Q: The target is the C-terminal domain-containing protein of the transcriptional coactivator p15 (PC4) type from bacteria, and the binder is an antibody Fv.

Target sequence: MAEFTFNIEEHLLTLSENDKGWTKELNRVSFNGAEAKWDIRTWSPDHTKMGKGITLTNEEFKTILDAFRK

Starting design: VH: EVQLVESGGGLVQPGGSLRLSCAASGFTYSYFNMHWVRQAPGKGLEWVASIYSSIDLTSYADSVKGRFTISADTSKNTAYLQMNSLRAEDTAVYYCARHEYKRIGSYSIAVRFGYWGQGTLVTVSS VL: DIQMTQSPSSLSASVGDRVTITCRASQSIFSDLAWYQQKPGKAPKLLIYSASRLQSGVPSRFSGSRSGTDFTLTISSLQPEDFATYYCQQYLFLNTFGQGTKVEIK

Folding the sequences together gives this model.
Amino acid sequence: MAEFTFNIEEHLLTLSENDKGWTKELNRVSFNGAEAKWDIRTWSPDHTKMGKGITLTNEEFKTILDAFRK
Amino acid sequence: EVQLVESGGGLVQPGGSLRLSCAASGFTYSYFNMHWVRQAPGKGLEWVASIYSSIDLTSYADSVKGRFTISADTSKNTAYLQMNSLRAEDTAVYYCARHEYKRIGSYSIAVRFGYWGQGTLVTVSS
Amino acid sequence: DIQMTQSPSSLSASVGDRVTITCRASQSIFSDLAWYQQKPGKAPKLLIYSASRLQSGVPSRFSGSRSGTDFTLTISSLQPEDFATYYCQQYLFLNTFGQGTKVEIK
Repeated sequence: MAEFTFNIEEHLLTLSENDKGWTKELNRVSFNGAEAKWDIRTWSPDHTKMGKGITLTNEEFKTILDAFRK
Repeated sequence: EVQLVESGGGLVQPGGSLRLSCAASGFTYSYFNMHWVRQAPGKGLEWVASIYSSIDLTSYADSVKGRFTISADTSKNTAYLQMNSLRAEDTAVYYCARHEYKRIGSYSIAVRFGYWGQGTLVTVSS
Repeated sequence: DIQMTQSPSSLSASVGDRVTITCRASQSIFSDLAWYQQKPGKAPKLLIYSASRLQSGVPSRFSGSRSGTDFTLTISSLQPEDFATYYCQQYLFLNTFGQGTKVEIK
């Protein structure tokens, strides 16, 4: 079986934490060695397990930033 | 092996300008982050500015906002700090710093601030 | 802005002592906190990240903990090379360092 890998390349923001220490975060994440994307996802306290999340392209993320940029 | 080397420090009069450089080696060109932290003589550490060049995101401490500008030339793996309207309280050793990647099994995580330069002294004095 | 209140500002200790340094954040920063050691004339050195994770190459006598917005750096048995100044840093939003704690020989 091909091994799934991921790299959290940039941590931008912690959005929330639950009572078991799982966090929801905005990061740049490389999945399976691919170019990193923006990723909003829950993570275990040691960041060894990922929960559900969504990725954003650079263009989608810039659209969000531009909407709120002064 | 990542190395950070600051340059551009020196003696300058109040109201003057200096441009600091931080050359990084071992960094990829796909995106770039760099941070400036300063330390006045006998004082603690103070964050100054940060850049994430892949999304043109910059941020500044209130104490330098409007006077300092952080920028990057990713083709040279170099960040800059343009310091204008310098004041005596800007006298400090200026460090550049960046995140470190930590390998943990099949993933890595970026942590702050695992890499630091040796610093460059800026003296603002008449 | 997130303020970091670090205490004490200085302390005197002997080799072998247990040393505890604290930082309090002015608001929740989750575990987005790092601890640094700095010796005179040198750049800071990362000791602890994510509040409690030990950086590679740092001796196991160093540990970090979090209780709500209170963060603690502990040196279980102080060694001669541990006389230095220690800083906490929050990195949830922007970056804020504590004022520093100088650990001196008694």

How does this design sit on the target?

A: All structures and outcomes here are predictions, with no affinity measurements behind them. Numbering is sequential along each chain, not by an antibody scheme.

Heavy-chain CDR-H3 runs along a target strand, with S106, S108 and A110 making backbone hydrogen bonds to target F6 and I8, while its Y107 and I109 rest against target H47. Heavy-chain Y31, N33 and Y52 surround target E10, and heavy-chain I55 meets target W38 and F61. Light-chain F30 lies across target T14 to E17, and light-chain D32 hydrogen-bonds to target T14.

Q: How does heavy-chain Y107S with light-chain D32F, in CDR-L1, fare?

A: The pair is predicted to be strongly deleterious, so the starting design remains the running best. It removes a ring from target F6, H47 and T48, and a hydrogen-bond partner from target T14. The candidate cannot be placed reliably, so its contacts are unknown and neither replacement can be singled out.

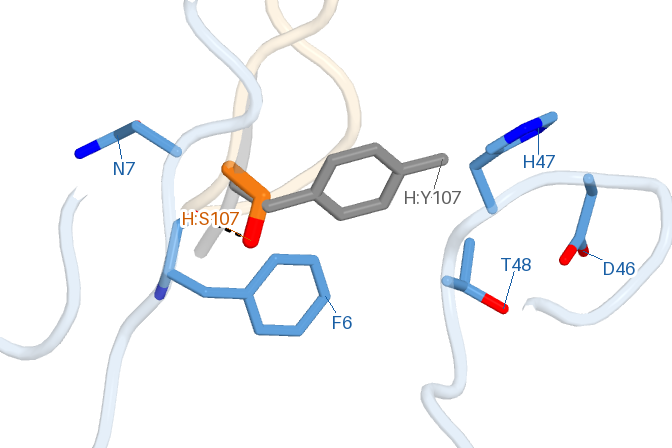
Heavy-chain Y107S near target F6, H47 and T48, with the old side chain gray, the new one orange and target residues blue. Here and below, any dashes link polar atoms that lie close in one sampled model; only those that persist from model to model count as bonds in the text.

Q: What about heavy-chain Y107R?

A: It is predicted to be neutral and is not kept. Arginine still lies against target F6 and H47, trading the T48 contact for a hydrogen bond to the H47 backbone. An aromatic ring seems unnecessary here.

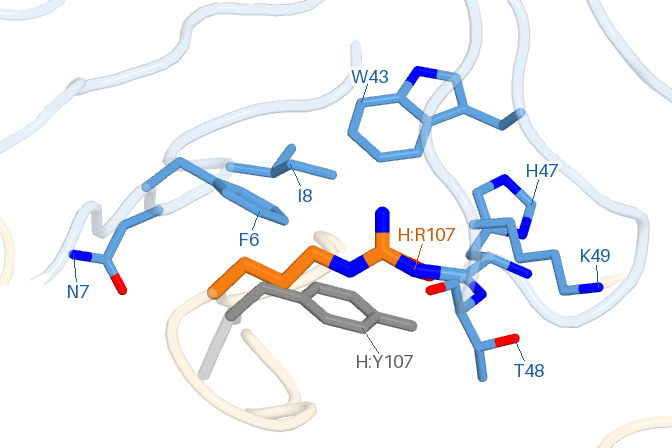
Heavy-chain Y107R with target F6, H47 and T48.

Q: And heavy-chain S108T, next door?

A: The predicted effect is neutral, so serine stays. Threonine preserves the backbone pairing with target I8 but gives up serine's hydrogen bonds to target N7, which suggests those bonds are dispensable in this setting.

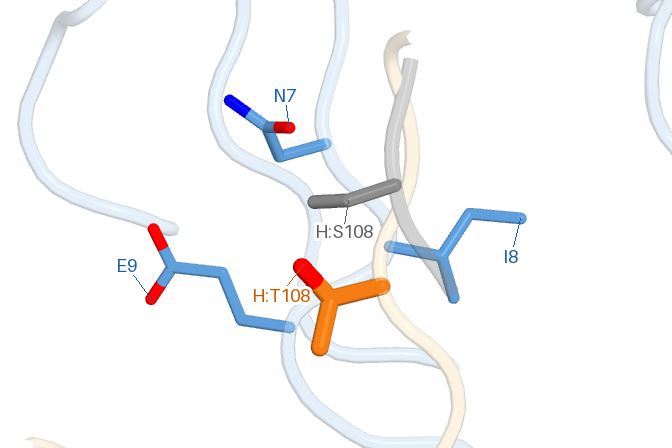
Heavy-chain S108T beside target N7, I8 and E9.

Q: What happens with heavy-chain S106G/Y107G?

A: This candidate is predicted to be beneficial and becomes the running best. G106 retains the backbone bond to target F6, while G107 only grazes target F6 and N7. Although the tyrosine's packing is gone, heavy-chain I104 now reaches target H47, and heavy-chain S108 adds a backbone bond to target F6. Flexible glycines may let the loop settle along the strand, though neither can take the credit alone.

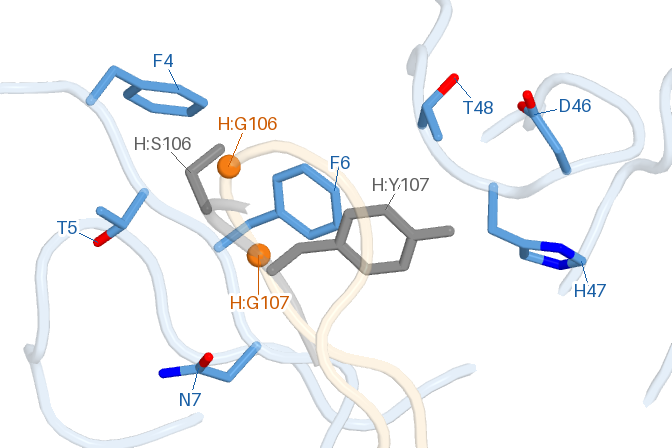
Heavy-chain S106G/Y107G with target F6, N7, H47 and T48.

Q: What does heavy-chain E100R, also in CDR-H3, do?

A: Its predicted effect is strongly positive, and it joins the glycines in the running best. Neither glutamate nor arginine touches the target steadily. Elsewhere, heavy-chain D56 gains contact with target K62, and light-chain R53 loses a hydrogen bond to target H47. These shifts do not readily explain so large a gain. The charge reversal may suit acidic target residues such as E9 and E10, but that is an inference.

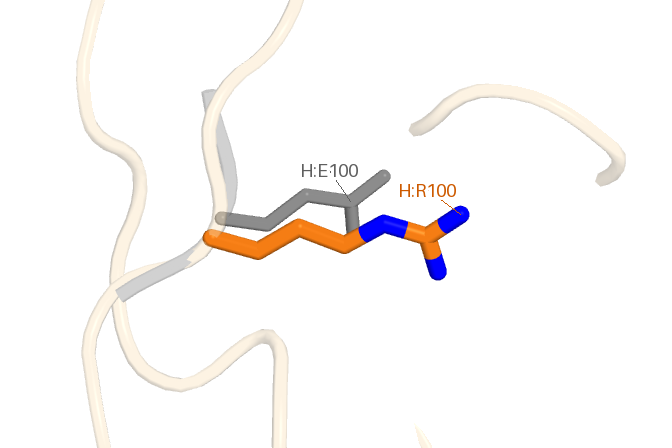
Heavy-chain E100R, with no target residue close enough to draw.

Q: How about light-chain D32E?

A: It is predicted to be strongly deleterious and is dropped. Glutamate keeps the hydrogen bond to target T14 and adds one to target H11. However, heavy-chain D56 loses its salt bridge to target K62, and heavy-chain Y31 leaves target W38. The longer side chain may nudge the whole binder, gaining local contacts at the expense of distant ones.

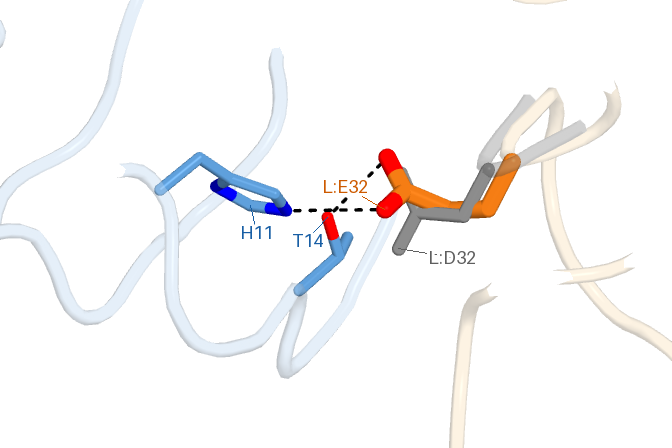
Light-chain D32E with target H11 and T14.

Q: And heavy-chain S54T/A110P, in CDR-H2 and CDR-H3?

A: Together they are predicted to be neutral, leaving the running best unchanged. S54 only brushes target W38 and N58, and threonine finds no lasting contact. Proline, which has no amide hydrogen, forfeits alanine's backbone bond to target I8 but nestles against target I8 and E10, perhaps compensating.

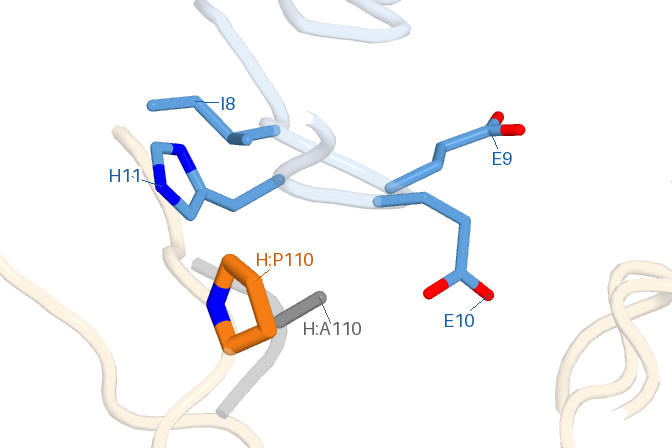
Heavy-chain A110P alongside target I8 to H11.

Q: What if heavy-chain S54T comes with light-chain D32E?

A: The predicted effect is strongly negative, and neither is kept. Threonine again has no steady partner. Glutamate bonds to target H11 and T14 but sits near the like charge of target E25, while heavy-chain I55 loses its hold on target L65 and R69. Given its result alone, D32E is the likely cause.

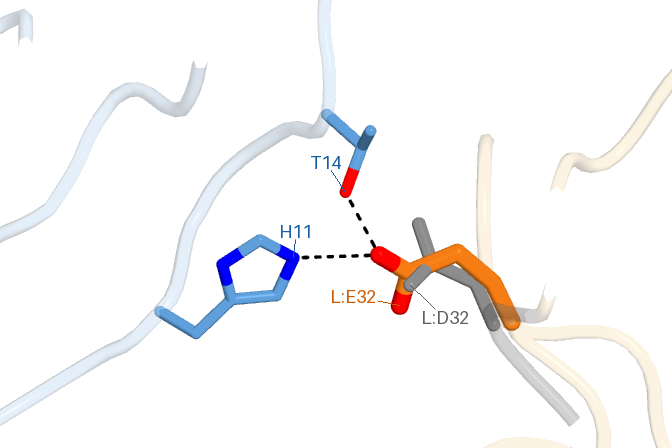
Light-chain D32E beside target H11 and T14.

Q: How does heavy-chain I109R fare?

A: It is predicted to be deleterious, so isoleucine stays. Arginine keeps the contacts with target I8 and H47 and even hydrogen-bonds to H47, while heavy-chain Y31 slips off target W38. One added bond may not repay the cost of placing a long, charged side chain beside nonpolar target I8.

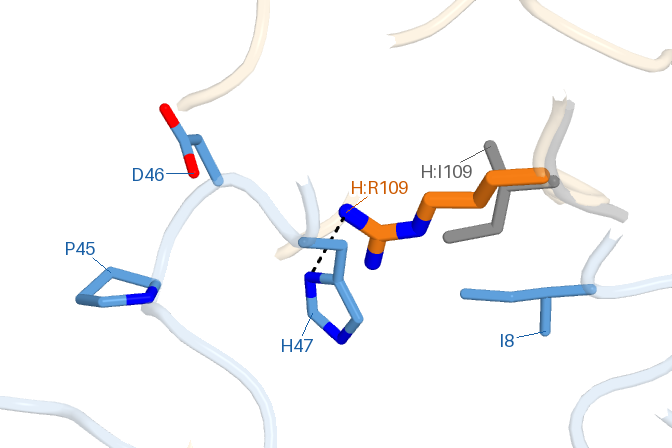
Heavy-chain I109R with target I8, P45, D46 and H47.

Q: What about heavy-chain G106P with light-chain R53I, in CDR-L2?

A: This pair has a negative predicted effect and is set aside. Proline leans on target F6 but loses glycine's backbone bond to it. Isoleucine cannot reproduce arginine's hydrogen bond to the target P45 backbone and scarcely reaches target D46. Either loss could matter.

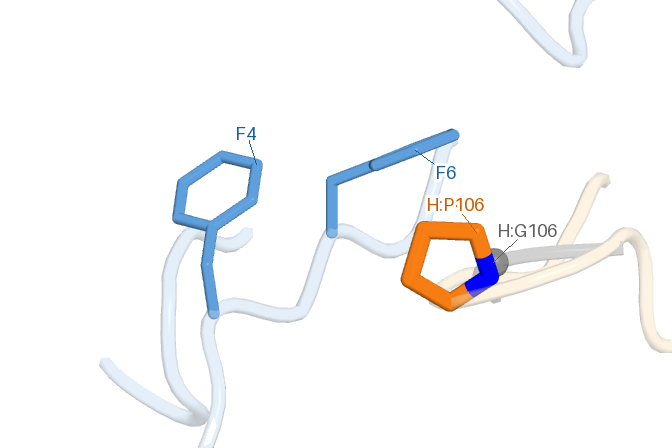
Heavy-chain G106P near target F4 and F6.

Q: And heavy-chain S54T with light-chain L94G, in CDR-L3?

A: The prediction is neutral, and the running best stands. Threonine skims target W38 and N58 as serine does, and light-chain position 94 has no stable target contact before or after. Both appear peripheral.

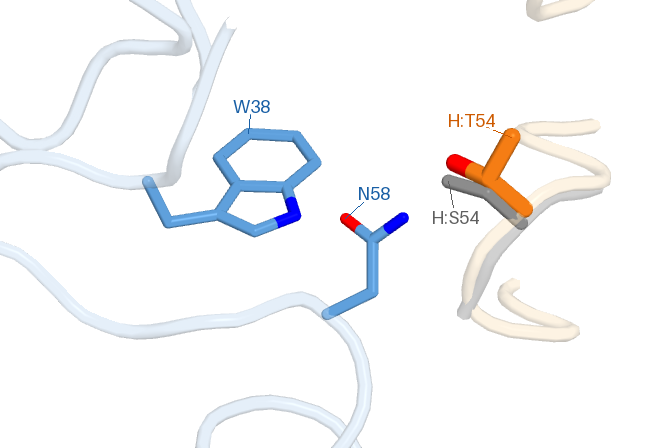
Heavy-chain S54T near target W38 and N58.

Q: What comes of light-chain F30Y/L92D, in CDR-L1 and CDR-L3?

A: The candidate is predicted to be deleterious and is not carried forward. Tyrosine still covers target T14, S16 and E17, but exchanges packing on target L15 for a hydrogen bond to its backbone. Aspartate largely gives up leucine's contact with target T14. This patch may prefer nonpolar partners, although the two effects cannot be separated.

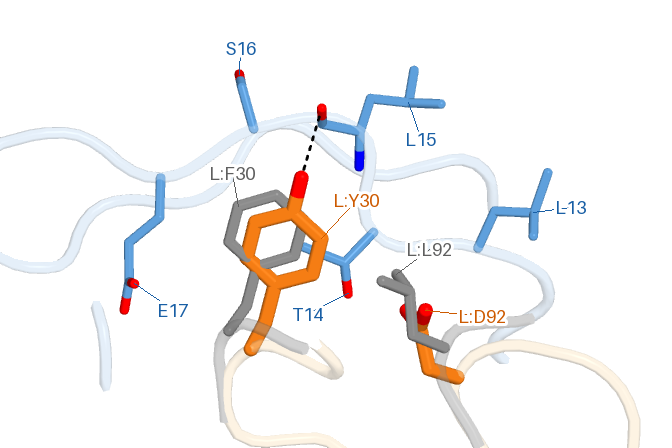
Light-chain F30Y/L92D with target L13 to E17.

Q: How about heavy-chain I109F with light-chain Y91S, in CDR-L3?

A: A strongly negative effect is predicted, so both are dropped. Phenylalanine keeps target I8 and H47 and extends to target H11, which the small serine no longer covers as tyrosine does. Heavy-chain Y101 also loses its bond to the target E9 backbone. Added bulk at one site, a gap at the other, or both could be responsible.

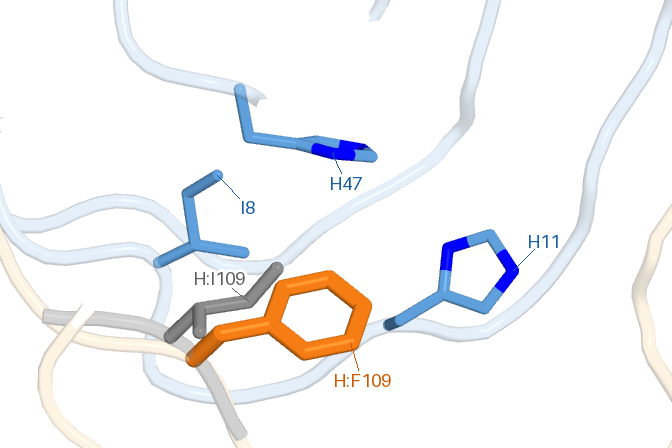
Heavy-chain I109F with target I8, H11 and H47.

Q: What does heavy-chain A110P do by itself?

A: It is predicted to be neutral, and alanine remains. Proline again swaps the backbone bond to target I8 for packing against that residue, so this link in the strand pairing appears replaceable.

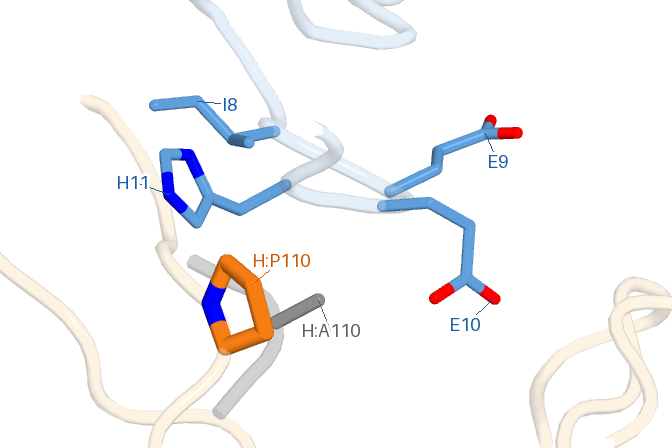
Heavy-chain A110P with target I8, E9, E10 and H11.

Q: And heavy-chain S54T alone?

A: Its predicted effect is neutral, and it is not adopted. Threonine comes near target E10, R28 and K62 as well as W38 and N58, but all these contacts are faint. The extra methyl group seems to add little.

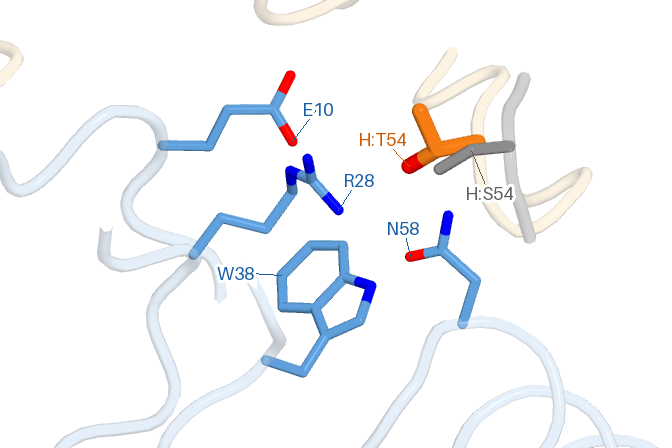
Heavy-chain S54T with target E10, R28, W38 and N58.

Q: What happens with heavy-chain S54R/S108A?

A: The pair is predicted to be deleterious, and the running best holds. Arginine forms a salt bridge with target E35, but neighboring heavy-chain I55 loses target L65 and R69. Alanine keeps the backbone pairing with target F6 and I8, and bonds to target N7 through its backbone in place of serine's hydroxyl. The disturbance around the arginine is a plausible cause, though it is not isolated here.

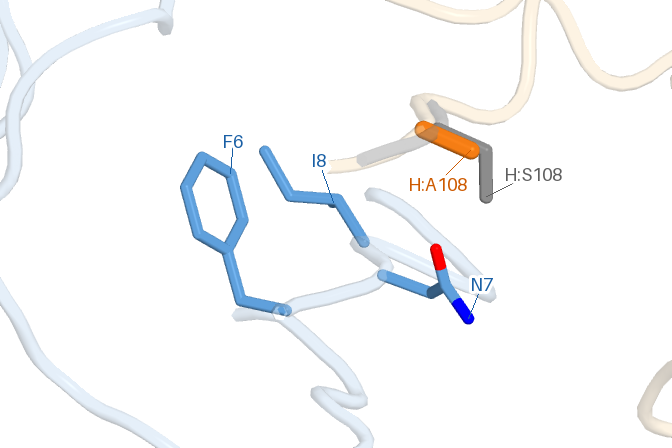
Heavy-chain S108A alongside target F6, N7 and I8.

Q: What about heavy-chain S54K?

A: The predicted effect is negative, so serine stays. Lysine makes only glancing contact with target E35, while heavy-chain Y31 loses target R28 and W38, and heavy-chain I55 trades target F61 for R28. Together with the arginine candidate, this suggests that a long, basic side chain here draws its neighbors off their hydrophobic contacts.

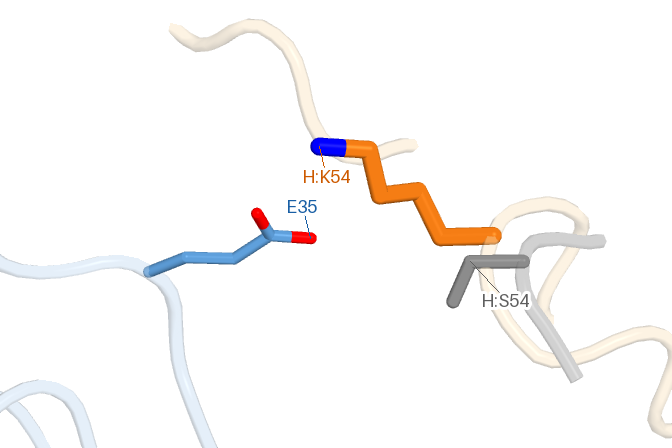
Heavy-chain S54K near target E35, with the old binder laid onto the new pose.

Q: Which design is best overall?

A: The one carrying heavy-chain E100R/S106G/Y107G, with the light chain unchanged. Its predicted gain over the start is large, and its interface is modelled with confidence.

Final design: VH: EVQLVESGGGLVQPGGSLRLSCAASGFTYSYFNMHWVRQAPGKGLEWVASIYSSIDLTSYADSVKGRFTISADTSKNTAYLQMNSLRAEDTAVYYCARHRYKRIGGGSIAVRFGYWGQGTLVTVSS VL: DIQMTQSPSSLSASVGDRVTITCRASQSIFSDLAWYQQKPGKAPKLLIYSASRLQSGVPSRFSGSRSGTDFTLTISSLQPEDFATYYCQQYLFLNTFGQGTKVEIK

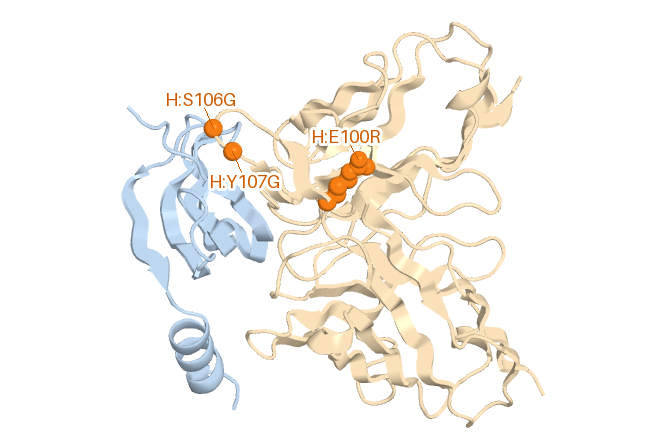
The final complex, target pale blue and binder pale orange, with heavy-chain E100R/S106G/Y107G as orange spheres.

Q: So what does this target want from a binder?

A: The predictions favor a CDR-H3 whose backbone pairs with target F6 to I8. On the heavy chain, that means glycines at 106 and 107 taken together, a small residue at 108, and isoleucines at 104 and 109 against target H47. Arginine is strongly favored over glutamate at heavy-chain 100, despite having no steady contact.

Heavy-chain Y31, N33, Y52 and H99 supply rings and hydrogen bonds around target E10. Nonpolar heavy-chain I55 covers target W38, F61 and L65, and acidic heavy-chain D56 pairs with target K62. On the light chain, the favored set is a short aspartate at 32 for target T14, aromatic or nonpolar F30, Y91 and L92 along target H11 to E17, and R53 at target P45, although the evidence for those last four comes only from paired replacements.

The predictions disfavor glutamate at light-chain 32, arginine at heavy-chain 109 and long, basic residues at heavy-chain 54. A new hydrogen bond or salt bridge is no guarantee of better predicted binding when established contacts loosen elsewhere.